Nanobody replacements against an XRE family transcriptional regulator

The starting design was a 124-residue nanobody modelled against an XRE family transcriptional regulator, possibly a single domain of that protein. It sat on a largely helical surface and held it mainly through CDR1 and CDR2. All structures and binding outcomes described here were computed, and none was measured.

Target sequence: MQKLTKKQKLRKQELKPKTKLRKERKKHELTTVFMADLIGLKDRRQYEQKESGKAPFHDYEISIISNYFHKTESELFF

Starting nanobody: QVQLVESGGGLVQAGGSLRLSCAASRRTSRIVNMAWFRQAPGKEREFVAKINFALVTTTYGDSVKGRFTISRDKGKNTVYLQMDSLKPEDTAVYYCAASESMLAGEREEDYDYWGQGTQVTVSS

Computed backbone of the complex, before any changes:
């Protein structure tokens, strides 16, 4: 088994499922296909990985989503 | 299906102000752009203003820049058109339109959903 890099260790520790975002998305009855399109992703699976904490959101993706829901980064991502 | 309902139209003296509202059905959640268009008697329908909910950008037709302001009700699929310094040539039926596309611009064809319209009449 390969040892985790410093980056991989930090991501494992800090990159968490975005449960507040998921709750807000479901409250508005939005699909992950819609969310992917909203932030310029080609595939809903790319969005699903970010929402589940398996990949990070970029700062501009966070900005777009925060604007759309009119909620702060803290309210949705942290 | 999305349904759009406009309100706030009426009769106003030149130089006055009106605020139009457009609410999308509460169940719609796929709207990204909302816009206002208008049609005066004997003229073609004309783009007035639009707002992109995700990018928080607004666009205005040349004839209304500086006098009209489009805004979104805090996180909702509701928009307002604040119309200041109204002129007789602003007299028209004002239509709300909505699009699920990030790419919707100033063309009627860019919009998927339309309201029934509200009359604005500006007397001299």
């Amino acid at each position: 088994m390969q040892k985790l890099t410093k980056k991989q260790k930090l991501r494992k520790q800090e990159l968490k499922p975005k449960t507040k975002l998921r709750k807000e998305r479901k409250k508005h009855e939005l699909t992950t296909v819609f969310m992917a399109d909203l932030i310029g992703l080609k595939d809903r699976r790319q969005y699903e990985q970010k929402e589940s904490g398996k990949a990070p959101f970029h700062d501009y993706e966070i900005s777009i989503i925060s604007n759309y829901f009119h909620k702060t980064e803290s309210e949705l991502f942290f | 299906q999305v349904q759009l309902v406009e309100s706030g139209g009426g009769l106003v003296q030149a130089g006055g102000s009106l605020r139009l509202s457009c609410a999308a059905s509460r169940r719609t959640s796929r709207i990204v752009n909302m816009a206002w268009f208008r049609q005066a008697p004997g003229k073609e329908r004309e783009f007035v203003a639009k707002i992109n909910f995700a990018l928080v950008t607004t666009t205005y037709g040349d004839s209304v820049k500086g006098r009209f302001t489009i805004s979104r009700d805090k996180g909702k699929n509701t928009v307002y058109l604040q119309m200041d310094s109204l002129k007789p040539e602003d007299t028209a039926v004002y239509y709300c339109a909505a699009s699920e596309s990030m790419l919707a611009g100033e063309r009627e064809e860019d919009y998927d959903y339309w309201g029934q319209g509200t009359q604005v009449t500006v007397s001299s």

Residues are numbered sequentially along each chain, with no antibody numbering scheme. In the nanobody's CDR1, Ser29 hydrogen-bonded to the backbone of target His28, and the backbones of Ser29 and Ile31 bonded to target Tyr68. Arg30 lay against target Phe34, and Val32 against target Phe34 and Leu38. In CDR2, Phe53 rested on target Tyr68, Leu55 on target Ile64 and Val56 on target Asn67, while Ala54 touched target Leu38 and bonded through its backbone to target Asn67. From the framework, Arg72 hydrogen-bonded to the backbone of target Tyr68, and Lys74 leaned on target His70.

Each trial made one replacement in the nanobody and was compared with the current lead, which at first was the starting design.

Trial 1, R30L in CDR1, scored far below the current lead. Arg30 had lain against target Phe34, whereas the leucine variant could not be placed reliably on the target. Leucine often suits an aromatic neighbour, but it is shorter than arginine and branched, and may have fitted this space poorly.

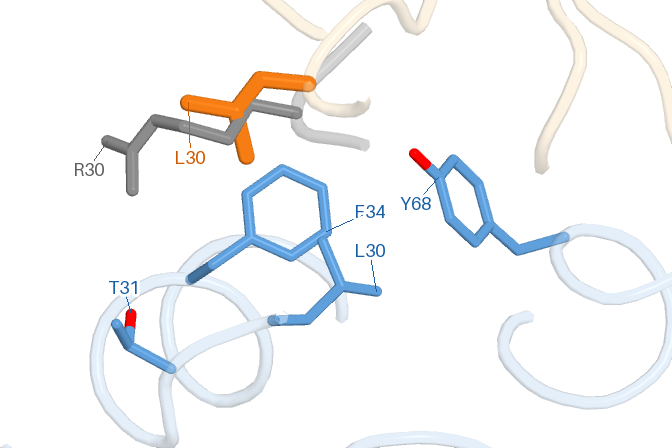
R30L beside target Leu30, Thr31, Phe34 and Tyr68, with the old side chain in gray, the new one in orange and target residues in blue. Each close-up shows one of several predicted models, with close polar atoms joined by dashes; the text counts only contacts that most of the models share.

With R30T in trial 2, predicted binding was again much weaker, and the model settled on no dependable arrangement. Threonine branches right next to the backbone and probably could not stand in for the long arginine stem along target Phe34.

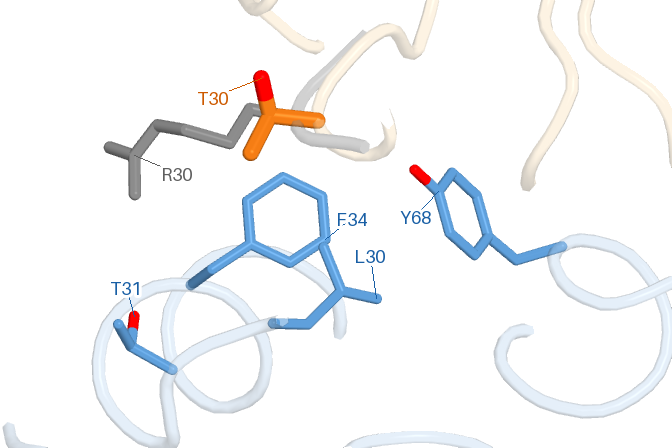
R30T with target Leu30, Thr31, Phe34 and Tyr68.

Trial 3 made S29T in CDR1, and predicted binding was essentially unchanged. Serine's hydrogen bonds to target His28 and Tyr68 gave way to simple packing of threonine against His28. The new packing may have offset the lost bonds, and the serine stayed.

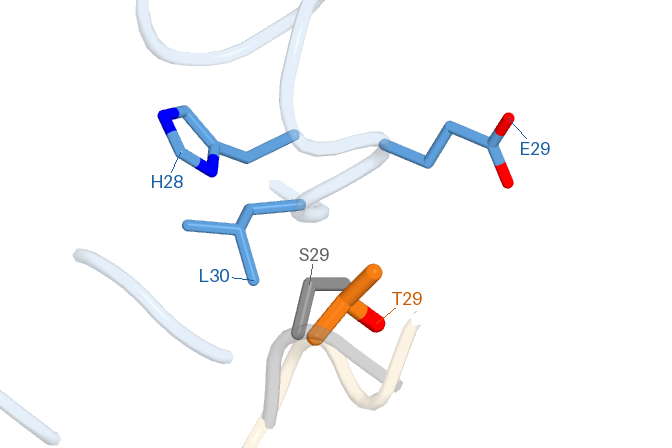
S29T with target His28, Glu29 and Leu30.

R30M, in trial 4, scored about level with the current lead and was not adopted. Methionine kept the contact with target Phe34 and also reached target Leu30. Like arginine, it is long, flexible and unbranched near the backbone, which suggested that this shape mattered more than a positive charge.

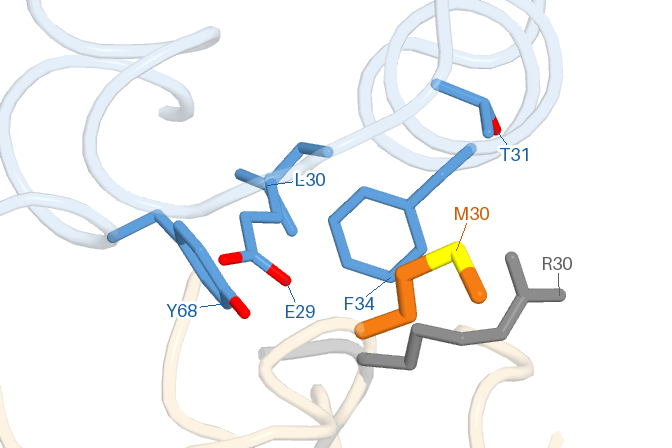
R30M with target Glu29, Leu30, Thr31, Phe34 and Tyr68.

In trial 5, I31M in CDR1 left predicted binding about the same. This position bonded to target Tyr68 through its backbone, and methionine preserved the bond. Exchanging one hydrophobic side chain for another apparently mattered little, and Ile31 was retained.

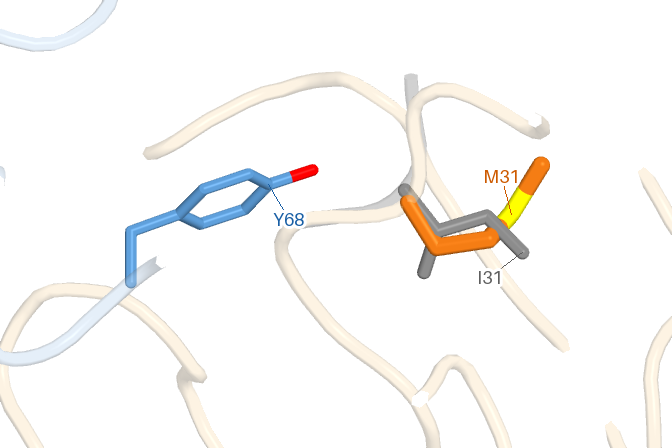
I31M with target Tyr68.

A54P in CDR2, trial 6, was predicted to destabilize the complex severely. Ala54 had touched target Leu38 and made a backbone hydrogen bond to target Asn67, while the variant had no credible docked position. Proline lacks a backbone NH and restricts how a loop can bend, and either property could have disrupted this close approach.

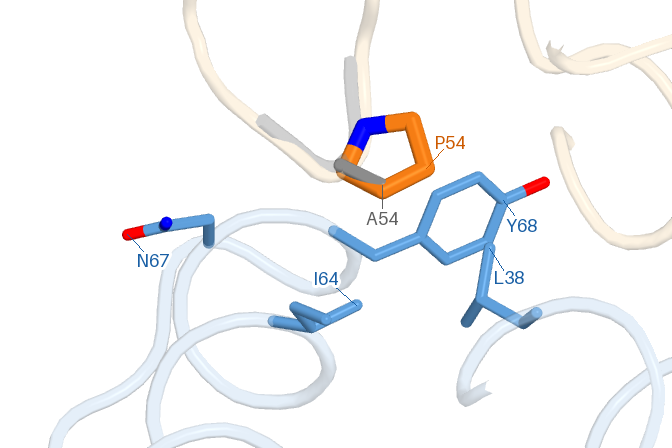
A54P laid onto the earlier design's pose, with target Leu38, Ile64, Asn67 and Tyr68.

Trial 7 tried A54Y, which also scored far below the current lead and left the binding mode uncertain. Since the nanobody backbone came within bonding distance of target Asn67 here, there was probably too little room for an aromatic ring in place of a methyl group.

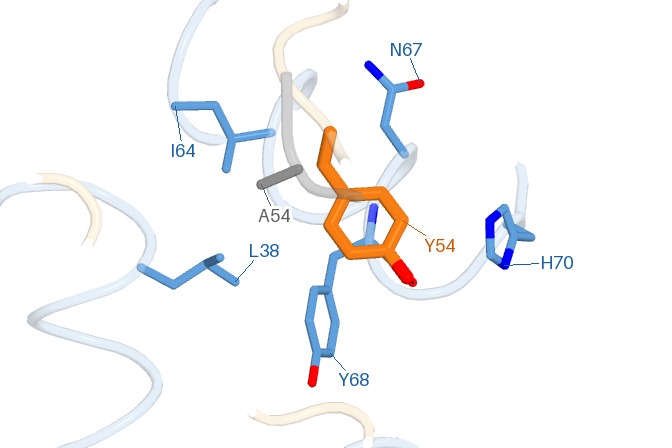
A54Y with target Leu38, Ile64, Asn67, Tyr68 and His70.

The L55Y variant of trial 8 was predicted to bind more weakly. In CDR2, Leu55 had made an aliphatic contact with target Ile64, but the tyrosine variant could not be positioned with confidence. A larger, flat side chain with a polar tip may have matched that surface less well.

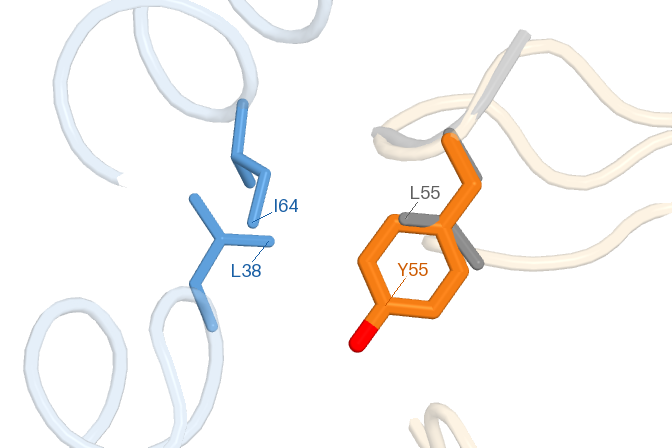
L55Y with target Leu38 and Ile64.

Predicted binding was reduced by I31D in trial 9. No trustworthy complex emerged, so the fate of the backbone bond to target Tyr68 was unclear. Given that methionine had been tolerated, the position seemed to prefer a hydrophobic side chain to a short, charged one, perhaps to support the shape of CDR1.

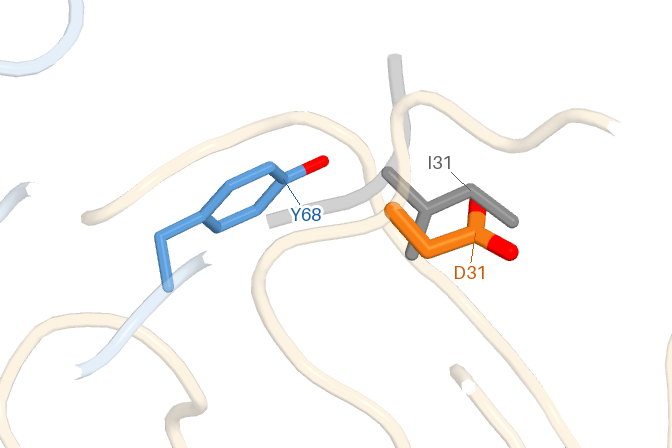
I31D with target Tyr68.

Trial 10, V32A in CDR1, scored above the current lead and took its place. Valine had touched target Phe34 and Leu38, whereas alanine touched only Phe34. Elsewhere, nanobody Arg26 gained a salt bridge with target Glu29, and Met102 in CDR3 came to rest against target Asp37. The smaller side chain may have let neighbouring parts of the nanobody settle closer, outweighing the contact it gave up.

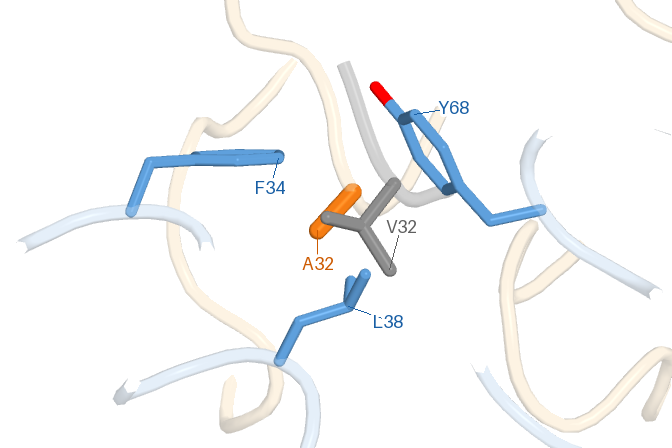
V32A with target Phe34, Leu38 and Tyr68.

Trial 11 repeated R30M, now alongside Ala32, and predicted binding was improved. In this background arginine already touched target Leu30 and Phe34. Methionine kept those contacts and added target Thr31, although nanobody Ala54 lost touch with target Leu38. A flexible, uncharged chain plausibly suited this mostly nonpolar patch, and the contrast with trial 4 suggested that its benefit depended on the fit created by V32A. The design with V32A/R30M became the current lead.

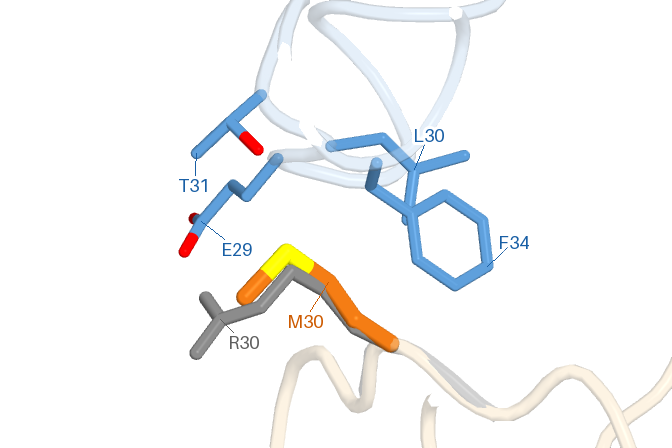
R30M with target Glu29, Leu30, Thr31 and Phe34.

With F53Y in CDR2, trial 12, predicted binding was far weaker. Phe53 had lain against target Tyr68, and the variant gave no convincing placement. The only chemical difference was a hydroxyl group, which may have been crowded or left without a hydrogen-bonding partner.

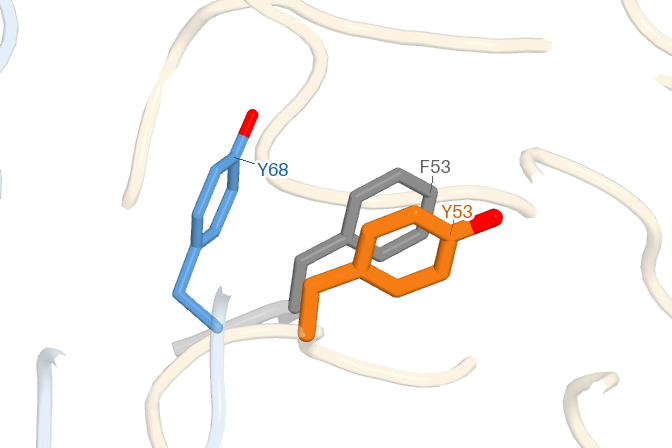
F53Y with target Tyr68.

S101A in CDR3, trial 13, scored far below the current lead. Ser101 had only grazed target Asp37, yet the alanine variant could not be docked reliably. So slight a contact did not explain so large an effect.

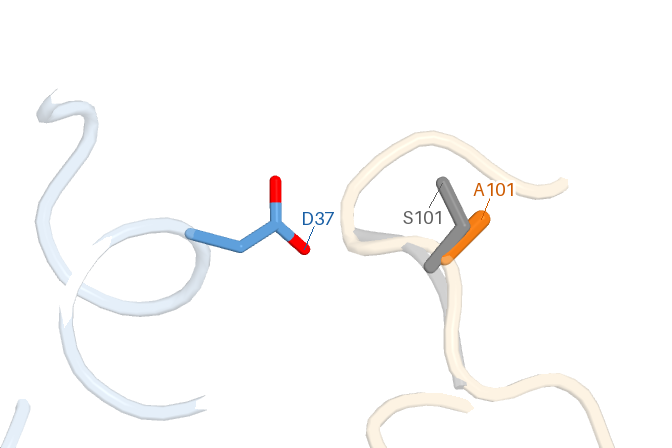
S101A laid onto the earlier design's pose, with target Asp37.

In trial 14, M102Y in CDR3 was predicted to destabilize the complex greatly. Met102 had bonded through its backbone to target Asp37 and lain across target Asp37 and Leu38, while the variant's position was unresolved. A rigid ring was probably less able than methionine to follow the helix surface while keeping the backbone close.

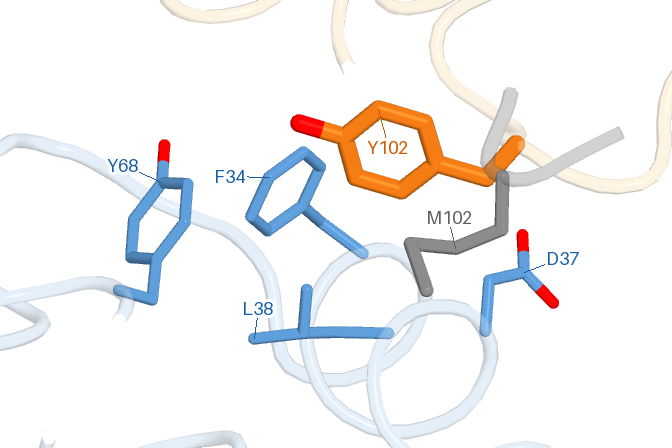
M102Y with target Phe34, Asp37, Leu38 and Tyr68.

Trial 15 introduced L55M, and predicted binding was sharply reduced. No well-defined complex took the place of the one in which Leu55 met target Ile64. Together with the tyrosine result, this suggested that the site needed leucine's compact, branched shape, and that hydrophobicity alone was insufficient.

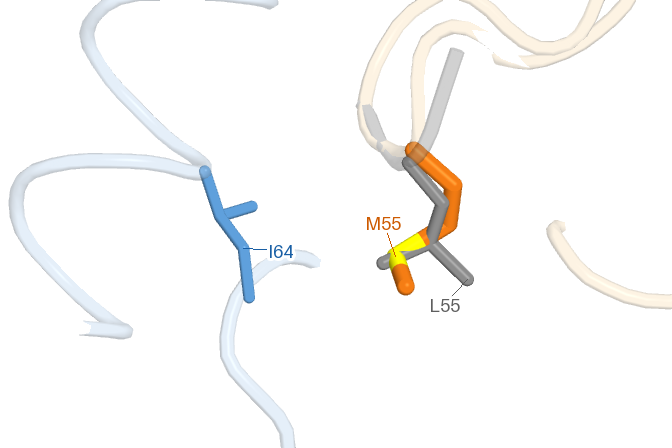
L55M with target Ile64.

The S101N variant of trial 16 was predicted to bind much more weakly, and its placement was doubtful. Asparagine is polar like serine, so polarity alone was apparently not what the position required. The faint original contact with target Asp37 again offered no explanation.

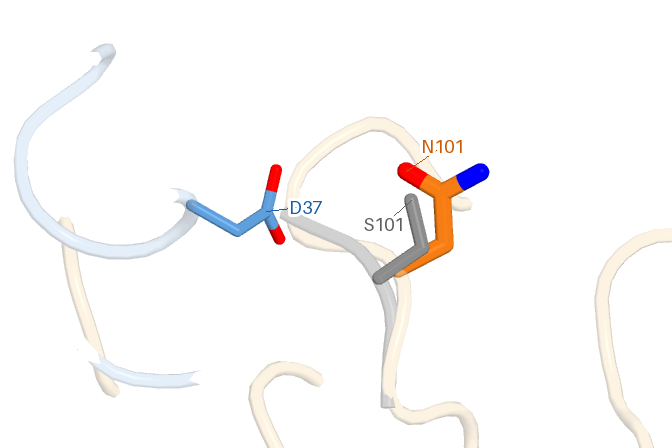
S101N laid onto the earlier design's pose, with target Asp37.

For S101R in trial 17, predicted binding was stronger. Like serine, arginine only brushed target Asp37, but nanobody Ala54 regained its contact with target Leu38. A positive charge near the aspartate may have helped, although no salt bridge was seen and the contacts did not fully account for the gain. The design with V32A/R30M/S101R became the current lead.

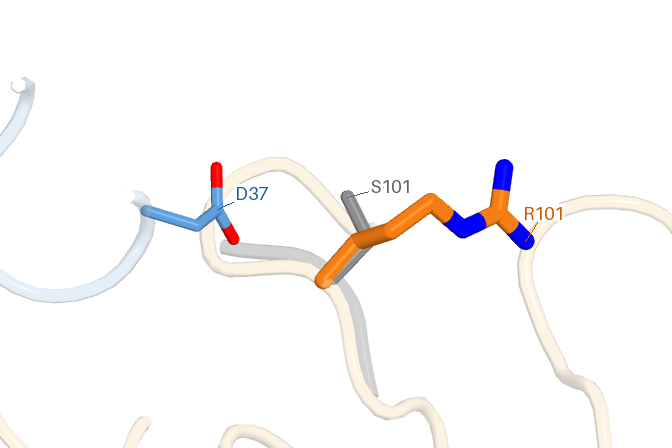
S101R with target Asp37.

Trial 18, F53I, scored far below the current lead. Isoleucine still touched target Tyr68, and nanobody Thr28 gained a contact with target His28, but framework Arg72 lost its hydrogen bond to the backbone of Tyr68. The phenyl ring may have offered a broader packing face and helped keep the neighbouring framework in position.

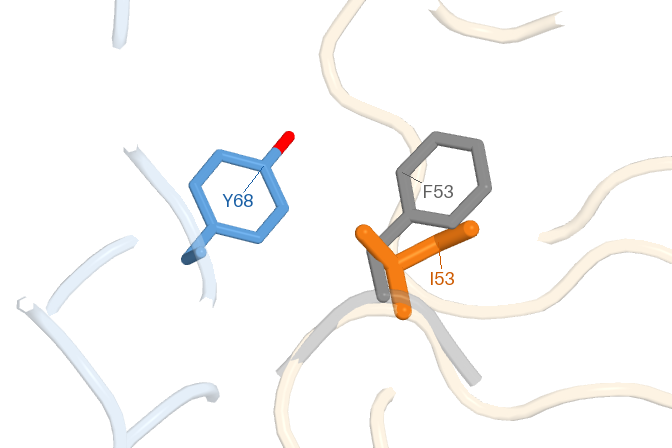
F53I with target Tyr68.

Trial 19 repeated F53Y with Arg101 present, and predicted binding was again greatly reduced. This time the tyrosine lay against target Tyr68, as phenylalanine had, so the contacts did not explain the loss. The result in both backgrounds suggested that the added hydroxyl was poorly accommodated.

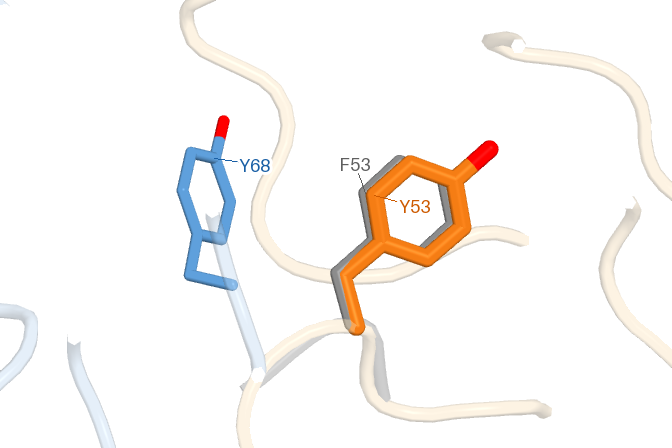
F53Y with target Tyr68.

The best design overall carried R30M/V32A/S101R. It scored far above the starting design, and its interface was predicted with moderate confidence.

Final nanobody: QVQLVESGGGLVQAGGSLRLSCAASRRTSMIANMAWFRQAPGKEREFVAKINFALVTTTYGDSVKGRFTISRDKGKNTVYLQMDSLKPEDTAVYYCAASERMLAGEREEDYDYWGQGTQVTVSS

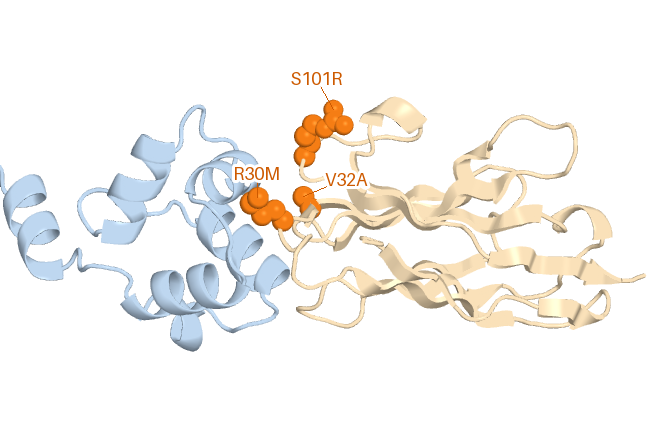
The whole final complex, with the target in pale blue, the nanobody in pale orange and the side chains that differ from the start as orange spheres.

The predictions favored a binder that covers the target's nonpolar Leu30, Phe34, Leu38 and Ile64 while hydrogen-bonding to His28, Asp37, Asn67 and Tyr68. In the nanobody's CDR1, that meant a long, flexible side chain at position 30, preferably methionine, with a small alanine at 32 beside target Phe34. Position 31 accepted hydrophobic isoleucine or methionine, with its backbone bonded to target Tyr68, and position 29 accepted serine or threonine. In CDR2, the preferred set was Phe53 on target Tyr68, a small Ala54 close to target Leu38 and Asn67, and Leu55 on target Ile64. In CDR3, the models favored Arg101 near target Asp37 and a flexible Met102 across target Asp37 and Leu38. Nanobody Val56, Arg72 and Lys74 also contributed to the interface but were never varied.

The predictions argued against shorter, branched residues at nanobody position 30, aspartate at 31, tyrosine or isoleucine at 53, proline or a bulky ring at 54, tyrosine or methionine at 55, alanine or asparagine at 101, and tyrosine at 102. Every tyrosine introduced lowered predicted binding, so the modelled surface appeared to reward a close fit over added aromatic bulk.